Fitting a nanobody to a helical face of YlbF

A helical surface that mixes hydrocarbon side chains with amides and acids poses a double problem: a binder must cover the oily patches while offering partners to the polar groups it takes away from water. Such a surface was the site here, on the cell fate regulator YlbF (YheA/YmcA/DUF963 family) from Cyclonatronum, possibly represented by a single domain. All structures and binding outcomes below were computed, and none came from measurement.

Target sequence: MITLEDKTTLLKAAKELGEALKASPEYEQFREAQKVFDADADVQQLVHQYNEVVQQLQRLQQMQQKDEALMTRYRDLNHLIETHPVIHALMNAQKAWKNTAAAANAALTEKLGYDFADMAKAEGGCC

Starting nanobody: QVQLVESGGGLVQAGGSLRLSCAASGSTSDIITMGWYRQAPGKQRDFLAVIRSGGSTNYADSVKGRFTISRDNAKNTAYLQMNSLKVEDTAVYYCAASHNIVFLGVYWGQGTQVTVSS

Residues were numbered sequentially along each chain, not by an antibody scheme. In the starting model, the binder's CDR3 loop lay against target residues including F37, V47, Y50 and L90. CDR2 reached target Q34 and D38, and the framework met target H48, N51, E52 and Q55. Each round made substitutions in the template, meaning the best design so far.

Round 1. The binder received N to Q at position 58 in CDR2, with I to T at position 101 and L to K at position 104 in CDR3. N58 had grazed target D38 and Q44, I101 had rested on target F30, Q34, L90 and Q94, and L104 on target V47, Y50 and I81. The combination was expected to hurt greatly. No reliable pose emerged, perhaps because polar groups had replaced hydrocarbon at oily patches, though no single substitution could be blamed.

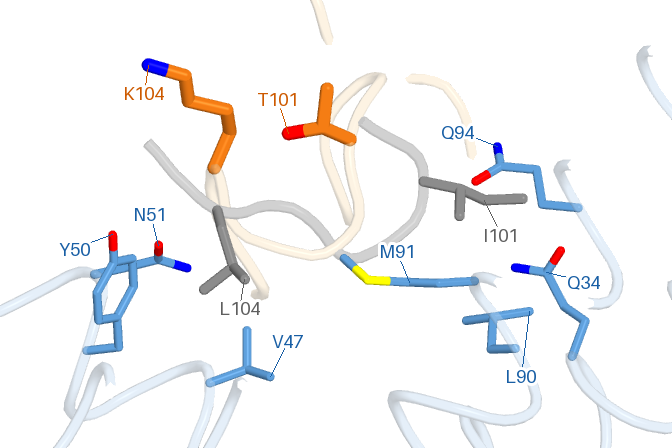
I to T at position 101 and L to K at position 104 near target V47, Y50 and L90, with old side chains gray, new ones orange and target residues blue. These views use one predicted model apiece and draw its polar contacts as dashes; a bond that most other predictions lack is treated as absent in the text.

Round 2. V to F at position 102 enlarged a CDR3 residue that sat against target F37, L90 and M91. This alone was expected to hurt badly. The binder could not be placed with confidence, suggesting that the ring, although hydrophobic, was a poor fit where valine had been.

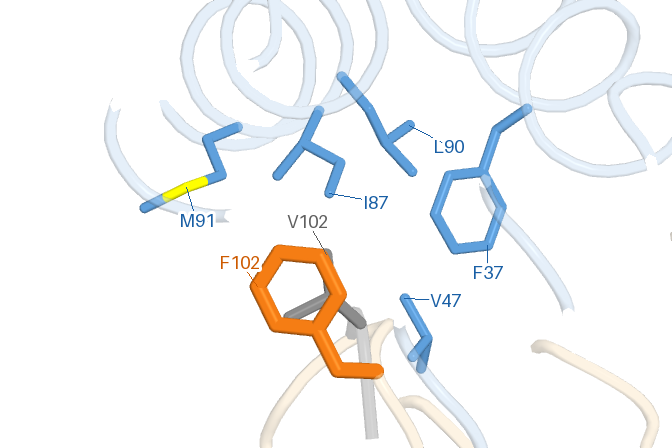
V to F at position 102 among target F37, L90 and M91.

Round 3. R to F at position 52 in CDR2 came with I to L at position 101 and L to F at position 104. R52 had touched target Q34 and formed a salt bridge with D38, while the other two had covered the patches around target L90 and Y50. Together they were expected to hurt severely. The pose was uncertain, and either the lost charge or the reshaped CDR3 side chains could have been responsible.

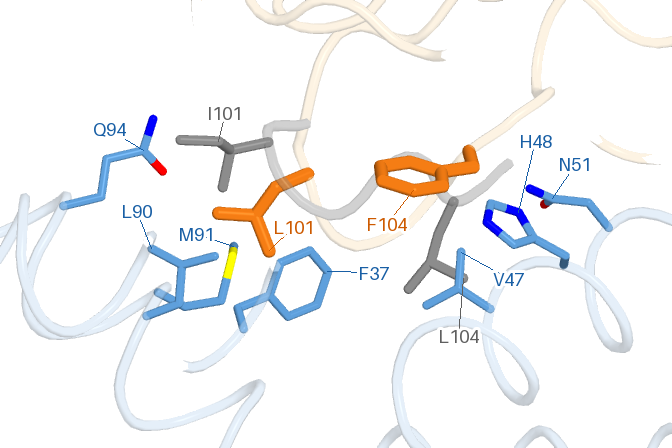
I to L at position 101 and L to F at position 104, laid onto the template's pose near target F37, V47 and L90.

Round 4. The substitutions were S to R at position 29 in CDR1, N to Y at position 58 and V to Q at position 102. S29 had brushed target C126, N58 had skimmed target D38 and Q44, and V102 had contacted target F37, L90 and M91. The set was expected to do great harm and gave no dependable pose. An amide at the hydrophobic site of V102 was one plausible cause, untested alone.

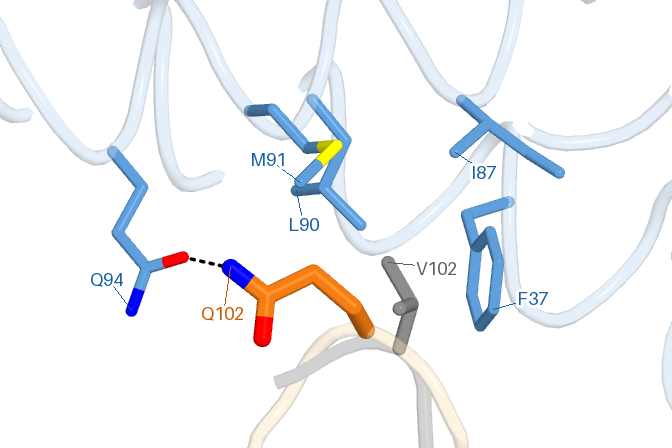
V to Q at position 102 beside target F37, I87, L90 and M91.

Round 5. N to V at position 58 replaced an amide in marginal contact with target D38 and Q44. It was expected neither to help nor to hurt, so the starting design remained the template. Valine settled against target D38, but hydrocarbon beside a carboxylate probably offered little.

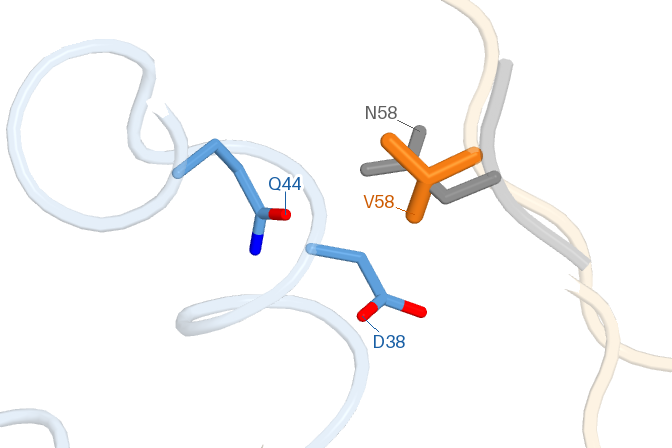
N to V at position 58 near target D38 and Q44.

Round 6. F to I at position 103 altered a CDR3 residue whose contact was a backbone hydrogen bond with target N51. The substitution was expected to hurt. Isoleucine met target Y50 and the pose shifted. CDR2 gained contacts, but binder V102 lost target F37, and binder L104 lost target V47 and Y50. Branching close to the backbone may have pulled these neighbours out of place.

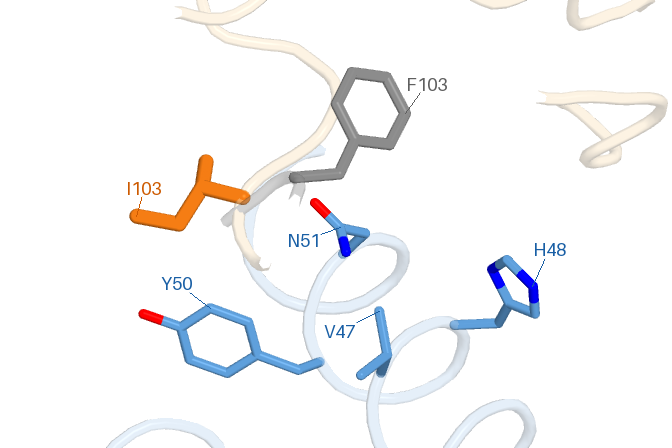
F to I at position 103 near target V47, Y50 and N51.

Round 7. S to G at position 29 removed a side chain from a residue that only brushed target C126. No real difference was expected, and the template stood. Glycine made no lasting contact, consistent with a position at the edge of the interface.

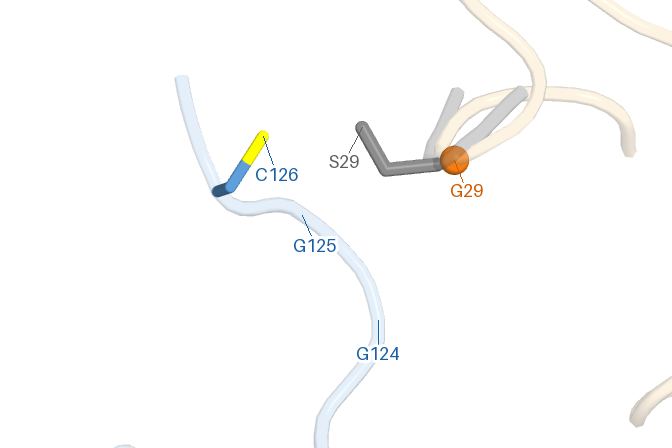
S to G at position 29 near target G124, G125 and C126.

Round 8. F to G at position 103 took the ring from the residue with a backbone hydrogen bond to target N51. This was expected to help, and the variant became the template. The bond survived, while framework R45 gained a backbone hydrogen bond with target H48 and both packing and a salt bridge with target E52. Considered alongside isoleucine, this suggested that backbone freedom mattered more here than a hydrophobic side chain.

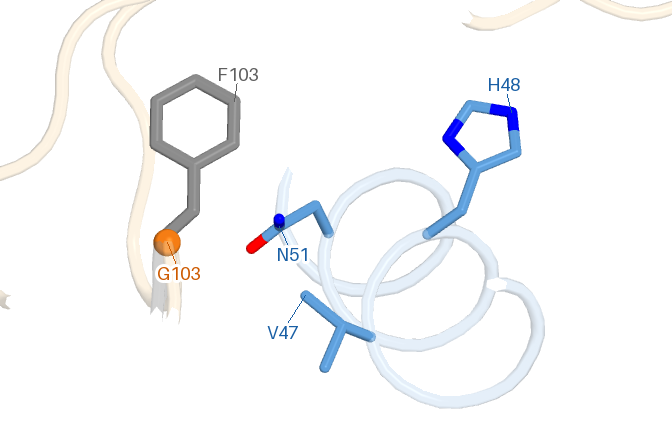
F to G at position 103 near target V47, H48 and N51.

Round 9. V to L at position 106 lengthened a CDR3 side chain lying against target N51. Predicted binding was essentially unchanged, and valine stayed. Leucine touched the same residue, and framework contacts gained and lost apparently balanced out.

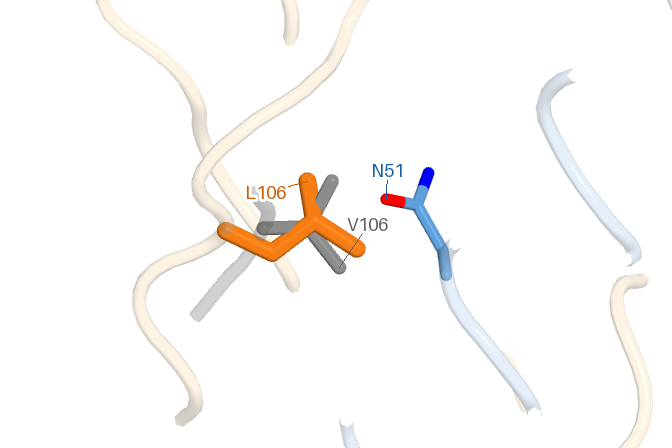
V to L at position 106 beside target N51.

Round 10. G to S at position 105 added a side chain to another CDR3 residue sharing a backbone hydrogen bond with target N51. The addition was expected to hurt. Serine lacked that bond and only skimmed target Y50 and N51, while binder R45 lost its salt bridge to target E52 and hydrogen bond to Q55. Glycine can adopt backbone angles that other residues resist, and the loop may have needed them.

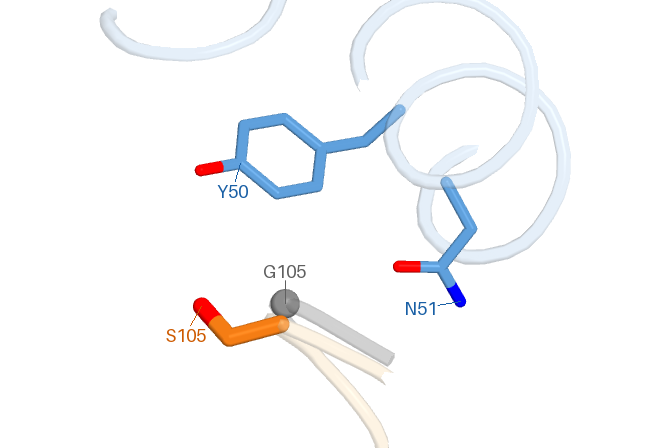
G to S at position 105 near target Y50 and N51.

Round 11. L to Y at position 104 put a phenol where leucine had nestled against target V47, Y50 and I81. It was expected to hurt a great deal. The binder took a different pose, with tyrosine against target V47 and N51 and a backbone hydrogen bond to the latter. The original patch probably could not accommodate a larger, flat side chain with a polar tip.

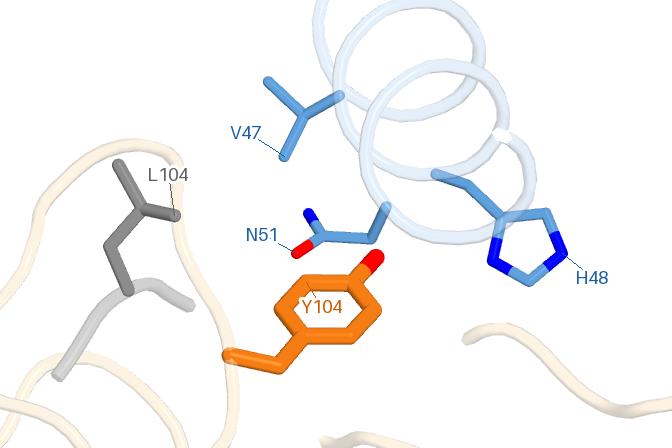
L to Y at position 104 near target V47, H48 and N51, with the old binder laid onto the new pose.

Round 12. R to V at position 52, L to W at position 104 and V to S at position 106 were combined. R52 had engaged target Q34 and D38, L104 the patch around target Y50, and V106 target N51. Severe harm was expected, and no trustworthy pose was found. Excess bulk at position 104 fitted the previous result, but the other substitutions could also have contributed.

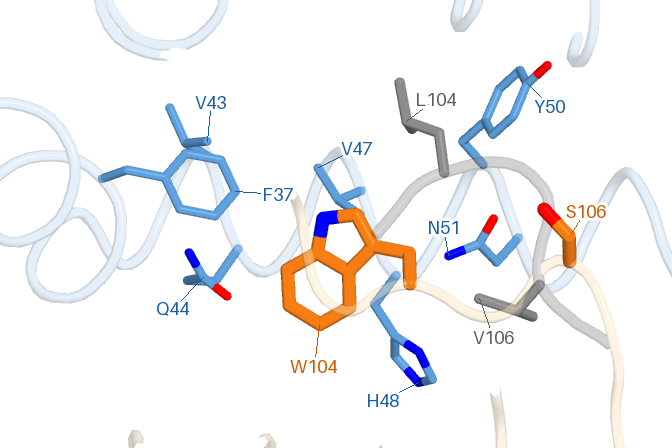
L to W at position 104 and V to S at position 106, laid onto the template's pose near target V47, Y50 and N51.

Round 13. R to L at position 52 exchanged the partner of target Q34 and D38 for an uncharged side chain. By itself, this was expected to hurt heavily. The binder's placement became uncertain, as in both combinations that removed this arginine, so the salt bridge had probably helped to orient it.

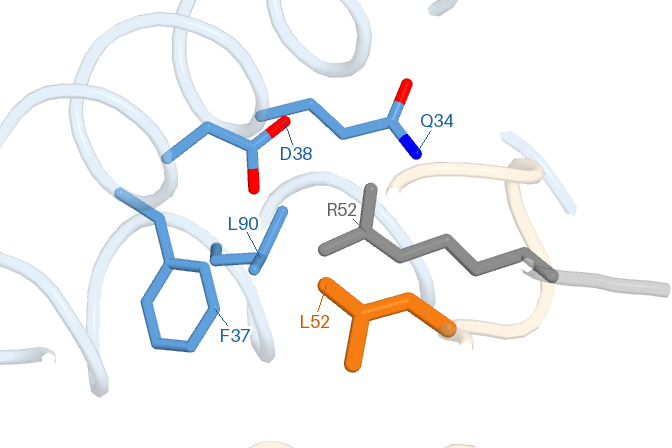
R to L at position 52 near target Q34, F37 and D38.

Round 14. I to Y at position 101 introduced a phenol where the template touched target F30, L90 and Q94. The substitution was expected to help and joined G103 in the template. In a shifted pose, tyrosine lay against target F30, Q34, F37, D38 and L90, with a hydrogen bond to D38 and a backbone hydrogen bond to Q94. Binder D30 gained a salt bridge with target K98, and framework contacts rearranged. A ring ending in a hydroxyl seemed well suited to an aromatic patch bordered by an acid.

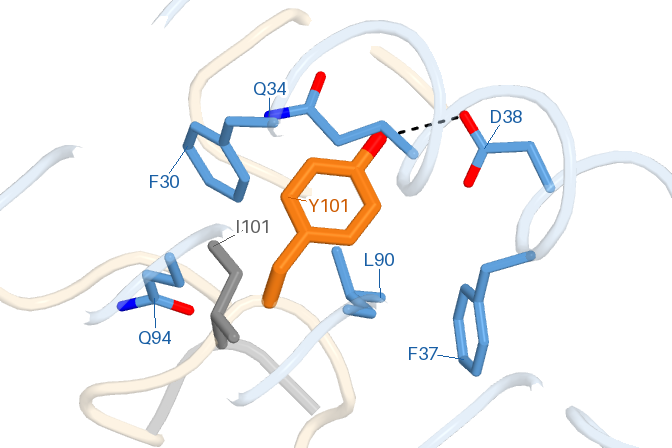
I to Y at position 101 among target F30, F37, D38 and Q94.

Round 15. N to E at position 58 accompanied N to W at position 100 in CDR3 and V to F at position 102. N58 had touched target Q44, N100 target M91, and V102 target F37, V47, I87, L90 and M91. The trio was expected to hurt sharply. E58 only grazed target Q44 and H48, yet W100 reached target M91, Q94 and K95, and F102 added target I81 to valine's contacts. Framework contacts with target E52 disappeared. The contacts did not clearly explain so large a loss, although F102 had also fared badly alone.

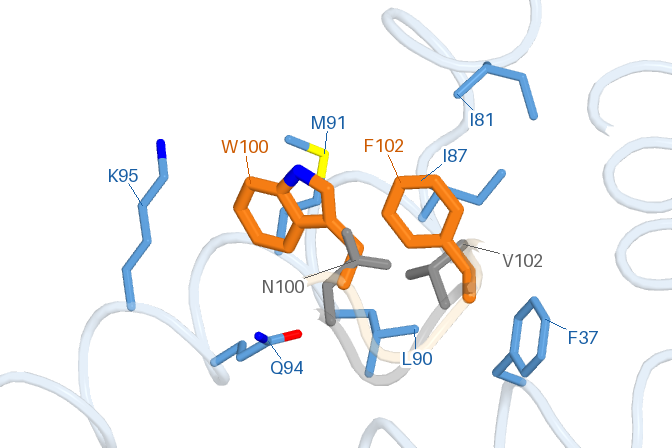
V to F at position 102 and N to W at position 100 near target F37, I81, M91 and K95.

Round 16. H to E at position 99 placed an acid at a CDR3 position with a backbone hydrogen bond to target Q94. The expected effect was neutral, and histidine was retained. Glutamate made the same bond, which presumably depended little on the side chain.

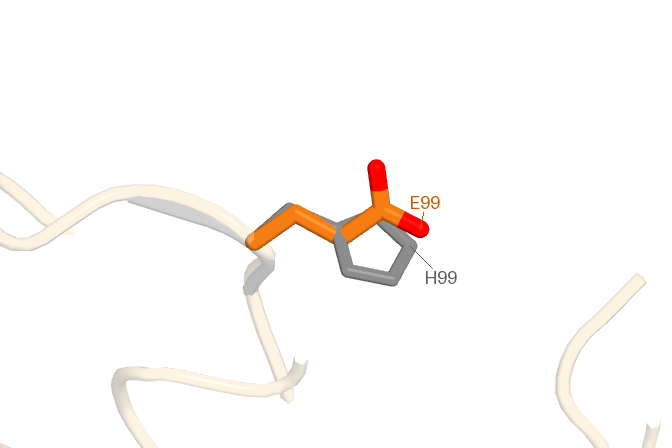
H to E at position 99, with no target residue near enough to be drawn.

Round 17. V to T at position 102 swapped a methyl for a hydroxyl amid target F37, V47, I87, L90 and M91. Binding was expected to stay about the same, so valine remained. Threonine kept only target F37 and L90; binder L104 gained target V47, and binder N100 lost target M91. Since threonine shares valine's small branched shape, unlike phenylalanine or glutamine, shape seemed to outweigh strict hydrophobicity.

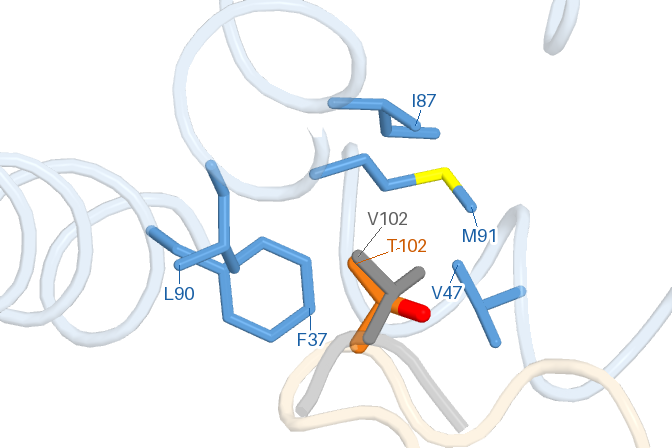
V to T at position 102 among target F37, V47, L90 and M91.

Round 18. I to E at position 32 in CDR1 was combined with H to E at position 99 and V to L at position 106. I32 had grazed target Q94, H99 had shared a backbone hydrogen bond with it, and V106 had leaned on target N51. The set was expected to help and entered the template. Those contacts persisted, and binder N58 gained a hydrogen bond to target Q44, while binder D30 lost its bridge to target K98 and binder R52 lost contact with target F37. The contacts offered no clear explanation. E99 and L106 had each been neutral alone, but E32 was never isolated, so the credit belonged to the combination.

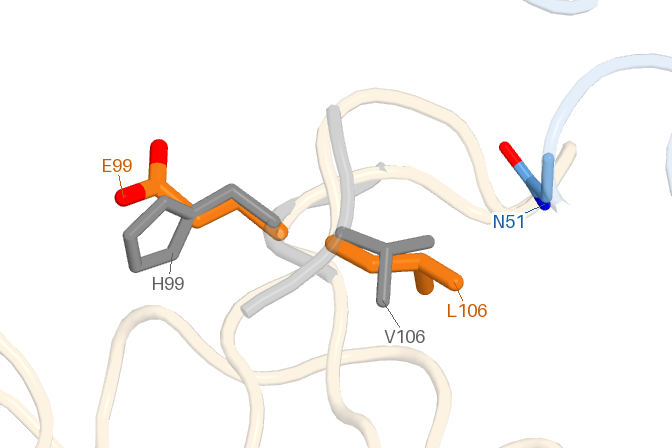
H to E at position 99 and V to L at position 106, with target N51.

The best design thus carried E32, E99, Y101, G103 and L106. It had a confidently modelled interface and was predicted to bind far better than the start.

Final nanobody: QVQLVESGGGLVQAGGSLRLSCAASGSTSDIETMGWYRQAPGKQRDFLAVIRSGGSTNYADSVKGRFTISRDNAKNTAYLQMNSLKVEDTAVYYCAASENYVGLGLYWGQGTQVTVSS

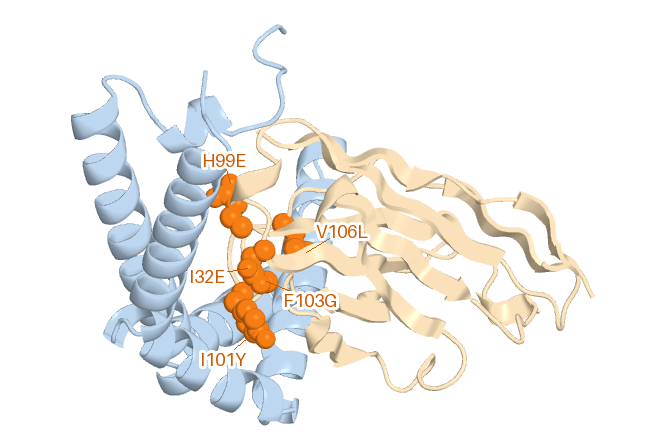
The whole final complex, with the target pale blue, the binder pale orange and side chains that differ from the start as orange spheres.

The predictions favored an interface carried by binder positions 101 to 105. They preferred tyrosine at 101, spanning target F30, F37 and D38, a small branched residue at 102, and leucine at 104 against target Y50. Glycine was favored at 103 and 105, where the backbone ran close to target N51. Framework Y37, Q44, R45, F47 and W108 supported the loop along the target stretch from H48 to Q56, but were never varied. Arginine at binder position 52 appeared worth keeping, although its salt bridge was not among the final contacts. Binder positions 29, 58, 99 and 106 tolerated the single substitutions tried. The predictions argued against aromatic rings at 102 or 104, isoleucine at 103, serine at 105 and a hydrophobic replacement at 52.